# Side-chain swaps in a nanobody against a thioredoxin-like fold protein

The target was a thioredoxin-like fold domain-containing protein from the Patescibacteria group.

Target sequence: MIFFLPYIYIIIGHMVTLQVVTVPGCVECRRFEEWWKVNSAQFPNVKFEEINALEQKGQELVFKYSIFSSPGLIINGDLFSTGGVNTEKLAAKLKEL

Starting nanobody binder, numbered sequentially along its chain: EVQLVESGGGLVQPGGSLRLSCAASGRTISDLLMAWYRQAPGKGRELVAGILGLRSSLYADSVKGRFTISRDNAKNTLYLQMNSLRPEDTAVYYCAALDLSAIVQEGGGVFFAAYWGQGTLVTVSS

This is the structural model for those sequences.
């Protein structure tokens, strides 16, 4: 049984995590952040986290996923892309989750 | 330009120990993020251990408590002490260096300089 009340939605649905590893001064990171601001309402089940590669958590992700260019996008713990973001592919991936 | 040369690999029996060395030249390793990766036959390259920022180390779950990453800034050398070795530790071990702070560029993404050694083979077999 599926209800659209906030409590039931949380119990039934799985949150999709989107972690974005960024570096200060990264133009492609800012370009992605602007796209996400405009489009994030289409993905209400996505928990978004921005992570600075220069801080400890970011360095862990850079090593774990070999993120050698920014931004690095990680969806549900799996590396999706590094460098410039193909927003059409990203939107398609998030819709199927 | 950073050059990395690994040494210390070899054949060892299960339960044995090895110490890998990674001699760096061209840059002082204290300014770099340093890591060991490994690639087993038929598998992808995976993180083994890394030195994060100041005083922090990261280990793969499979090696925690058995392996220790360290560096000697005076010798410009990264180490991996591997104890209680198992057959599943058999792999080519690679030293890696990453410079996040010296290569922040305007215009597009930030491209991190990643430097790799040639690898050193570790075989754990009885």

All structures and outcomes were computed rather than measured, so every statement about binding is a prediction from a modelled interface.

Mutant 1. L33D, V104I and G107R were made in the starting binder, where Leu33 in CDR1 lay against target Gln59 and Phe63, while Val104 and Gly107 in CDR3 had no stable contact. The swaps weakened predicted binding. Asp33 touched only target Phe63, and binder Gly53 lost its backbone hydrogen bond to target Gln59. A short, charged side chain may have covered this helix less well.

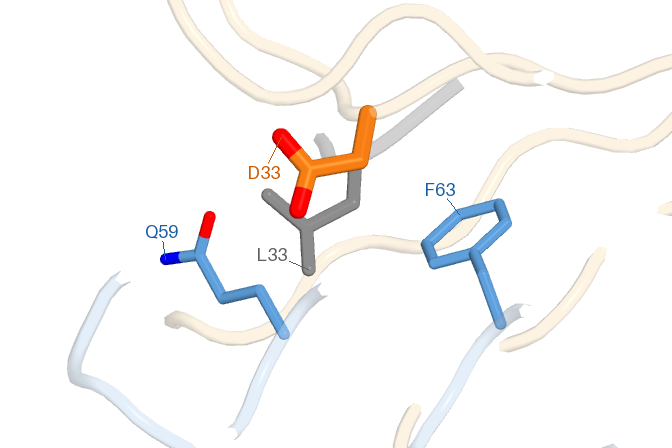
L33D beside target Gln59 and Phe63, with the old side chain gray, the new one orange and target residues blue. In every panel, a dashed line is a polar contact in that particular model; the text goes by what most predictions agree on, which may be fewer bonds.

Mutant 2. L52Q and L100G replaced two binder leucines, the first resting on target Gln59, Glu60 and Phe63, the second on target Leu54. Bearing these swaps, the binder was predicted to bind far less strongly than the starting design. It could not be placed reliably on the target, so lost hydrophobic packing was only a plausible cause.

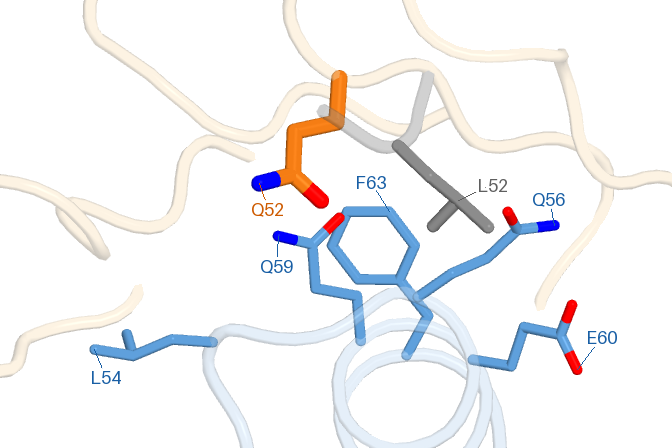
L52Q laid onto the earlier design's pose, near target Gln59, Glu60 and Phe63.

Mutant 3. L33Y, L58F and L100V changed the binder leucines that met target Gln59 and Phe63, Glu60, and Leu54, respectively. The mutant's predicted binding underperformed the starting design. Tyr33 kept both partners and Phe58 added target Phe63, but Val100 only grazed the target, and binder Leu52 and Gly53 lost contacts. The larger rings may have displaced their neighbours.

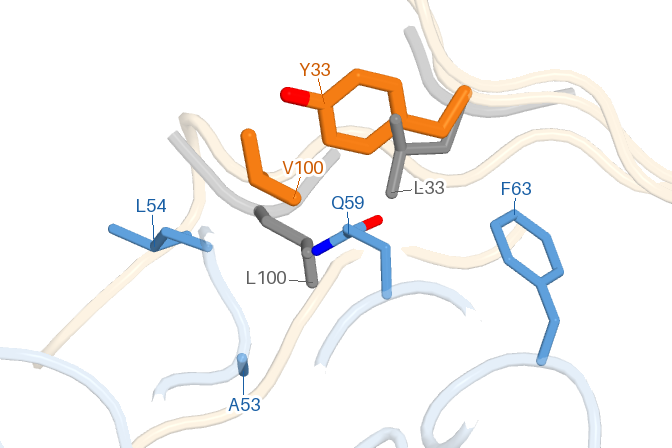
L33Y and L100V with target Leu54, Gln59 and Phe63.

Mutant 4. L33Q and A35Y altered two CDR1 residues that touched target Phe63, with Leu33 also reaching target Gln59. The pair rendered the binder far less potent in the prediction. No dependable binding pose emerged. Tyrosine may have been too large for the space alanine occupied, although its effect was not isolated.

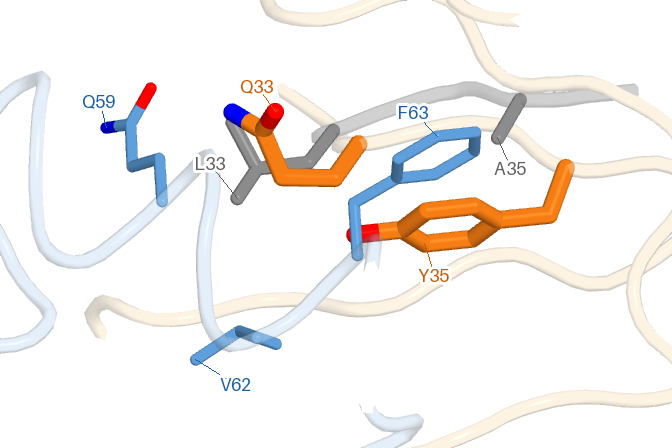
L33Q and A35Y with target Gln59, Val62 and Phe63.

Mutant 5. G50F and G108N added side chains at binder Gly50, which brushed target Phe63, and Gly108, whose backbone hydrogen-bonded to that of target Val27 and Glu28. Under these swaps, predicted binding was worse than for the starting design. The binder's placement was uncertain. Glycine permits close approach and unusual backbone angles, and either site may have relied on that.

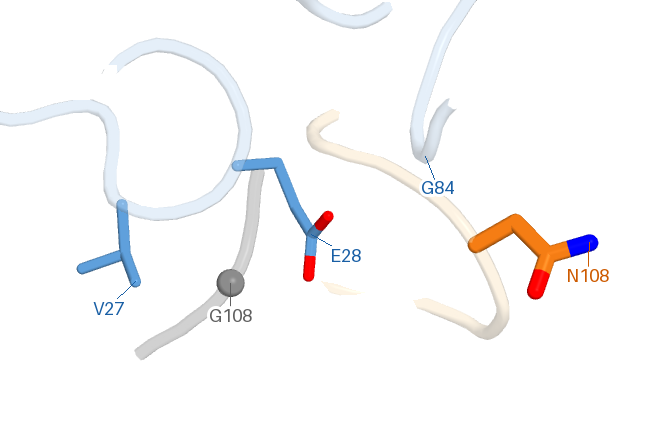
G108N laid onto the earlier design's pose, near target Val27, Glu28 and Gly84.

Mutant 6. G109S, V110I and A114V all fell in CDR3. Gly109 had skimmed target Glu28 and Ser70, Val110 had met target Val23 and Cys26 while bonding to Ser70 through its backbone, and Ala114 had touched target Phe68. The combination improved predicted binding and became the best design so far. Ser109 hydrogen-bonded to the target backbone at Ser70 and Gly84, as binder Gln105 now did at Val27. Ile110 and Val114 kept their predecessors' partners. New hydrogen bonds and fuller hydrophobic packing could both have contributed.

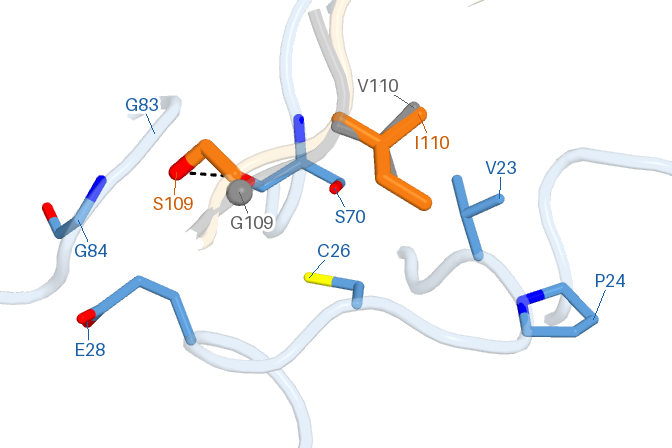
V110I and G109S with target Val23, Cys26, Ser70 and Gly84.

Mutant 7. L33F and L98Q, made in this new design, replaced two binder leucines that bore on target Phe63. Their predicted effect was to weaken binding greatly. Both new residues still reached Phe63, while binder Leu47 lost target Lys64 and binder Gln105 lost its bond to target Val27. These small changes hardly explained the drop, though burying a polar amide beside the ring may have been costly.

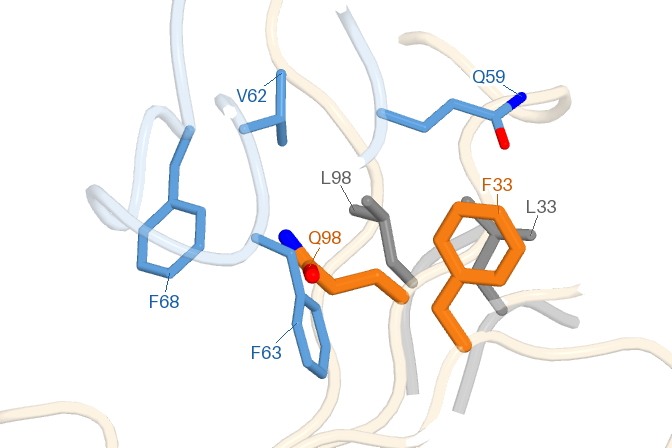
L98Q and L33F with target Gln59, Val62, Phe63 and Phe68.

Mutant 8. L52K, I110L and F111Y changed binder Leu52, on target Gln59, Glu60 and Phe63; Ile110, on target Val23 and Cys26; and Phe111, on target Ser69. Bearing them, the binder was expected to bind less strongly than the best design so far. Lys52 formed a salt bridge with target Glu60 but left Gln59, and the other two kept their contacts. The charge pair may not have repaid the loss of leucine's packing.

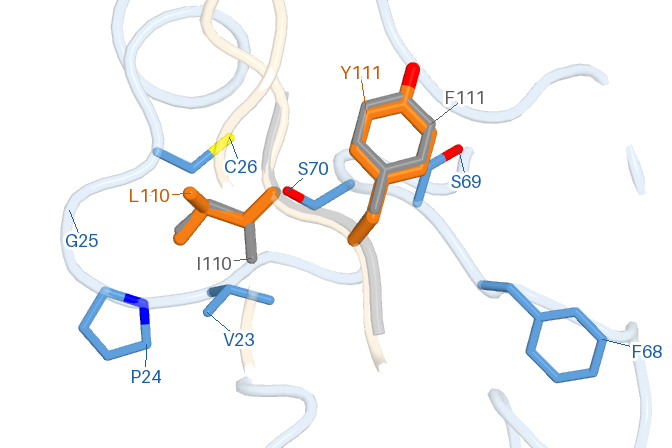
I110L and F111Y with target Val23, Cys26, Ser69 and Ser70.

Mutant 9. L33D and F111Y paired swaps at binder Leu33, which touched target Gln59 and Phe63, and Phe111, which touched target Ser69. Predicted binding roughly paralleled the best design so far, which was retained. Asp33 again lost target Gln59, while Tyr111 stayed on Ser69. Either both swaps were tolerated here or their effects offset each other.

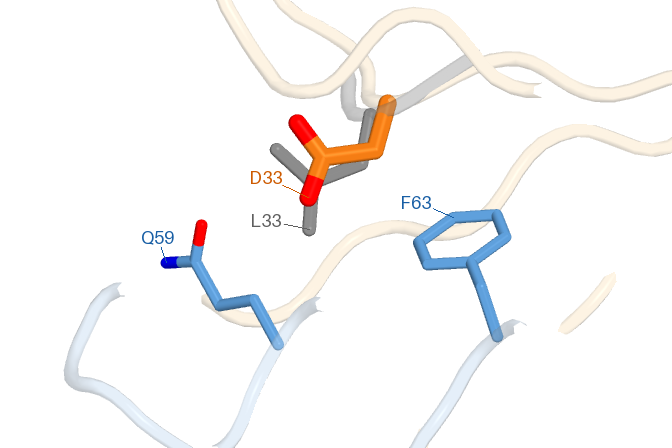
L33D with target Gln59 and Phe63.

Mutant 10. Q105Y, G108A and V114Y altered binder Gln105 and Gly108, both hydrogen-bonded to the backbone around target Val27, and Val114, which lay on target Phe68. The swaps rendered the modelled binder less potent. Tyr114 bonded to the backbone of target Val62 and Ile67, but both bonds to Val27 disappeared, as did some to target Ser70. Binder Trp116 also left target Phe68, suggesting that the bulkier residues had shifted the loop.

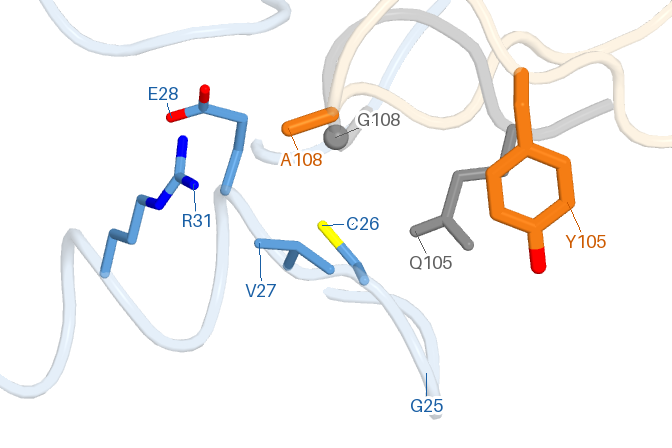
G108A and Q105Y with target Gly25, Val27, Glu28 and Arg31.

Mutant 11. F111Q and F112L replaced two CDR3 rings, Phe111 on target Ser69 and Phe112 on target Val23, Ala53 and Phe68. Under these swaps, predicted binding was better, and both were carried forward. Gln111 hydrogen-bonded to target Ser69, while Leu112 settled against target Val62 and Phe68 and kept the backbone bond to Phe68. An amide plausibly suited the serine better than a ring did, but the leucine's fit could equally have helped.

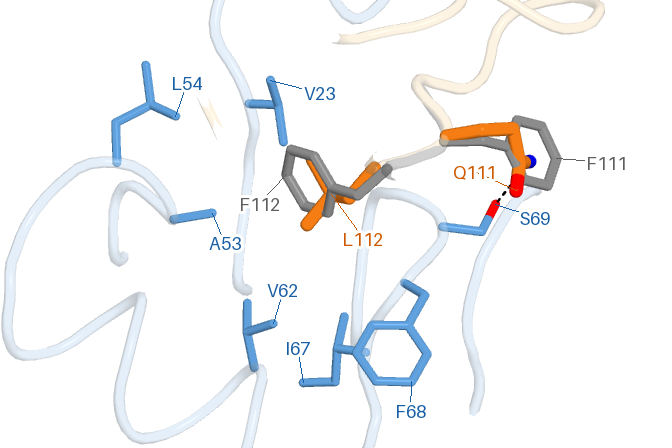
F112L and F111Q with target Val23, Val62, Phe68 and Ser69.

Mutant 12. L33D, L58F and G107P changed binder Leu33, on target Gln59 and Phe63; Leu58, on target Glu60; and Gly107, which had no lasting partner. The set impaired predicted binding relative to mutant 11. Asp33 lost target Gln59 and Phe58 gained target Phe63, while binder Gly108 and Ser109 lost their bonds to target Val27 and Ser70, respectively. Proline may have constrained the adjoining backbone unfavorably.

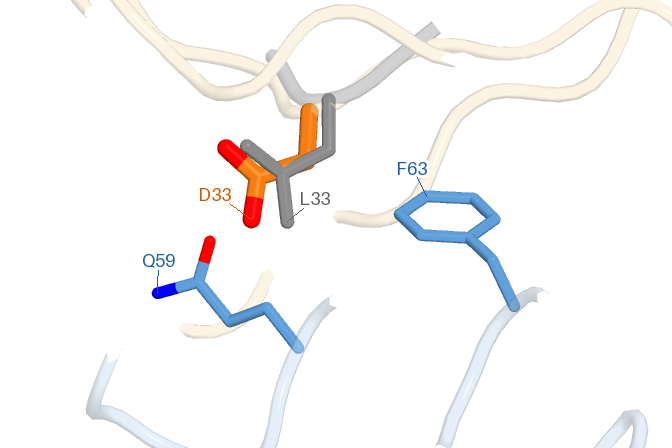
L33D next to target Gln59 and Phe63.

Mutant 13. L33P, L98G and L100V replaced three binder leucines that together covered target Leu54, Gln59 and Phe63. What they did to predicted binding was weaken it sharply. The model found no convincing arrangement of the complex. Smaller side chains probably stripped away hydrophobic surface, and proline may also have distorted CDR1.

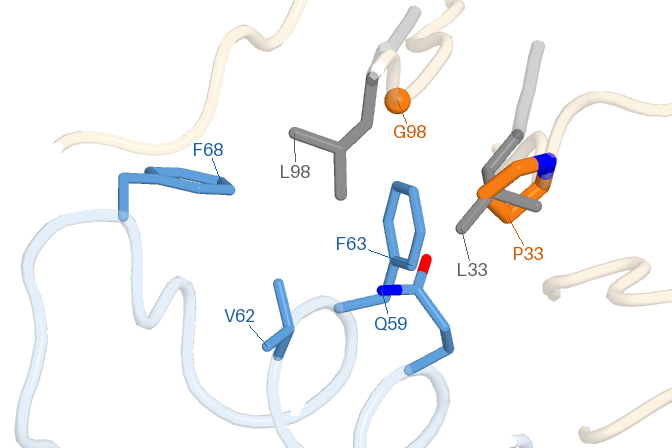
L33P and L98G with target Gln59, Val62, Phe63 and Phe68.

Mutant 14. L33D and Q105Y changed binder Leu33, on target Gln59 and Phe63, and Gln105, by then bonded to the backbone of target Gly25. Bearing both, the binder was predicted to bind less strongly than the best design so far. Asp33 retained only Phe63, and Tyr105 scarcely reached Gly25. Either loss could have mattered.

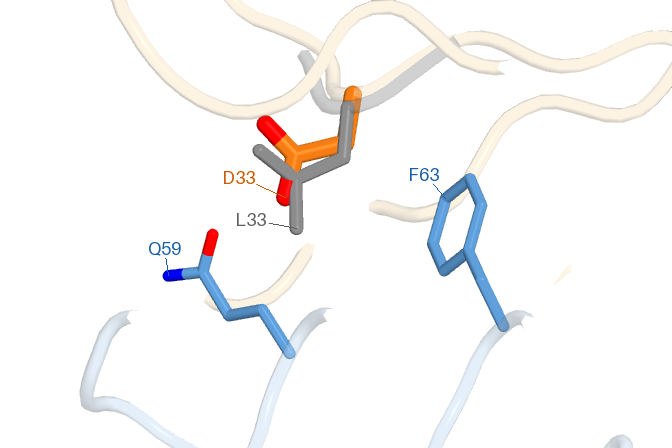
L33D alongside target Gln59 and Phe63.

Mutant 15. L33N, L58Y and L112W replaced the binder leucines on target Gln59 and Phe63, on Glu60, and on Val62 and Phe68, respectively. Computed binding fell far short of the best design so far. Asn33 hydrogen-bonded to target Gln59, but Tyr58 left Glu60 and Trp112 traded packing on target Phe68 for Ala53. Binder Gln111 lost its bond to target Ser69, perhaps because the adjacent tryptophan was too bulky.

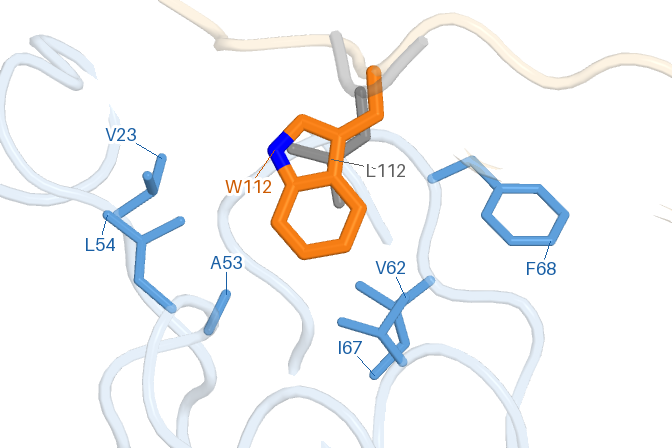
L112W with target Ala53, Val62 and Phe68.

Mutant 16. L100V and G108Y altered binder Leu100, which spanned target Leu54 and Gln59, and Gly108, the backbone partner of target Val27 and Glu28. The pair lowered the binder's predicted potency. Tyr108 preserved the backbone bonds and leaned on target Val27 and Arg31, whereas Val100 no longer reached Gln59. Valine's shorter reach, or strain from replacing glycine, may have outweighed the added packing.

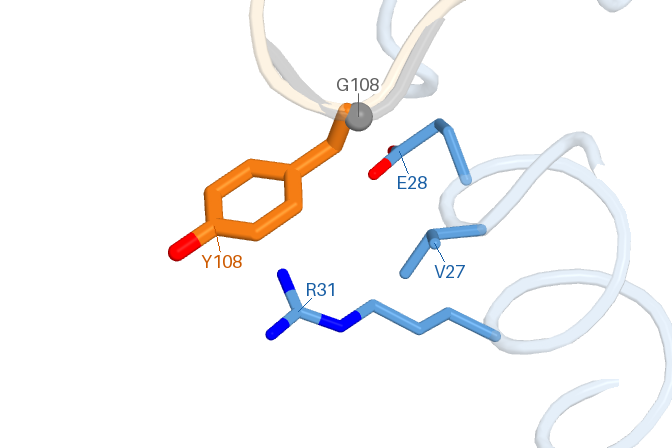
G108Y with target Val27, Glu28 and Arg31.

Mutant 17. I103L and Q105E changed binder Ile103, in slight contact with target Val23, and Gln105, bonded to the backbone of target Gly25. Under these swaps, predicted binding was better than for mutant 11, and both were kept. Leu103 only grazed target Val23 and Leu54, and Glu105 held no stable contact, so the contacts did not explain the gain.

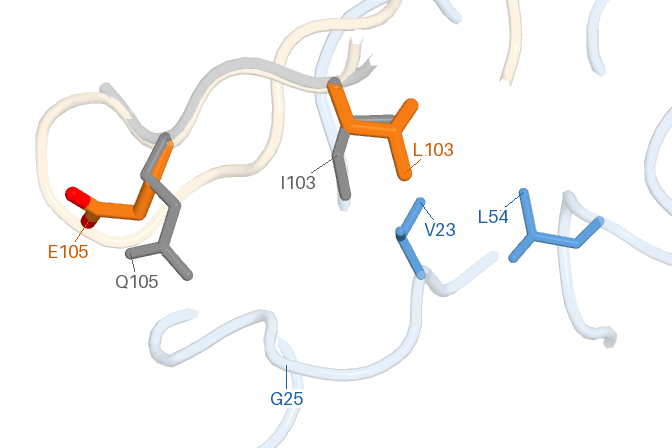
Q105E and I103L with target Val23, Gly25 and Leu54.

Mutant 17 was the best design overall, carrying I103L, Q105E, G109S, V110I, F111Q, F112L and A114V. Its predicted binding was far better than that of the starting design, and its interface was modelled with confidence.

Final sequence: EVQLVESGGGLVQPGGSLRLSCAASGRTISDLLMAWYRQAPGKGRELVAGILGLRSSLYADSVKGRFTISRDNAKNTLYLQMNSLRPEDTAVYYCAALDLSALVEEGGSIQLAVYWGQGTLVTVSS

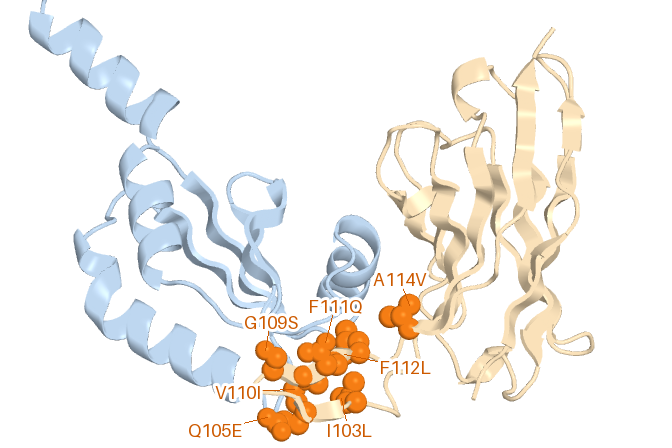
The final complex, with the target pale blue, the binder pale orange and side chains that differ from the start as orange spheres.

The predictions favored a largely aliphatic surface around the target helix bearing Gln59, Glu60 and Phe63. Binder leucines 33, 47, 52, 58, 98 and 100 supplied it, together with the small Ala35 and with Tyr37, which hydrogen-bonded to the backbone of target Phe63. Every mutant that altered this surface fared worse, except for the roughly neutral pairing of L33D with F111Y.

They also favored a CDR3 paired backbone to backbone with the target, through binder Gly108 at target Val27 and Glu28, Ile110 at target Ser70, and Leu112 at target Phe68. The preferred binder side chains were polar at 109 and 111, where serine and glutamine bonded to target Ser70 and Ser69. They were medium-sized and hydrophobic at 110, facing target Val23 and Cys26, and at 112 and 114, which joined binder Trp116 on target Phe68.

The predictions disfavored combinations that shortened or polarized the binder leucines at 52, 98 and 100, put large rings at 35, 50, 58 or 114 or tryptophan at 112, or replaced Gly107 or Gly108. Because swaps always came in groups, these preferences were inferences, and a new hydrogen bond or salt bridge did not by itself signal better predicted binding.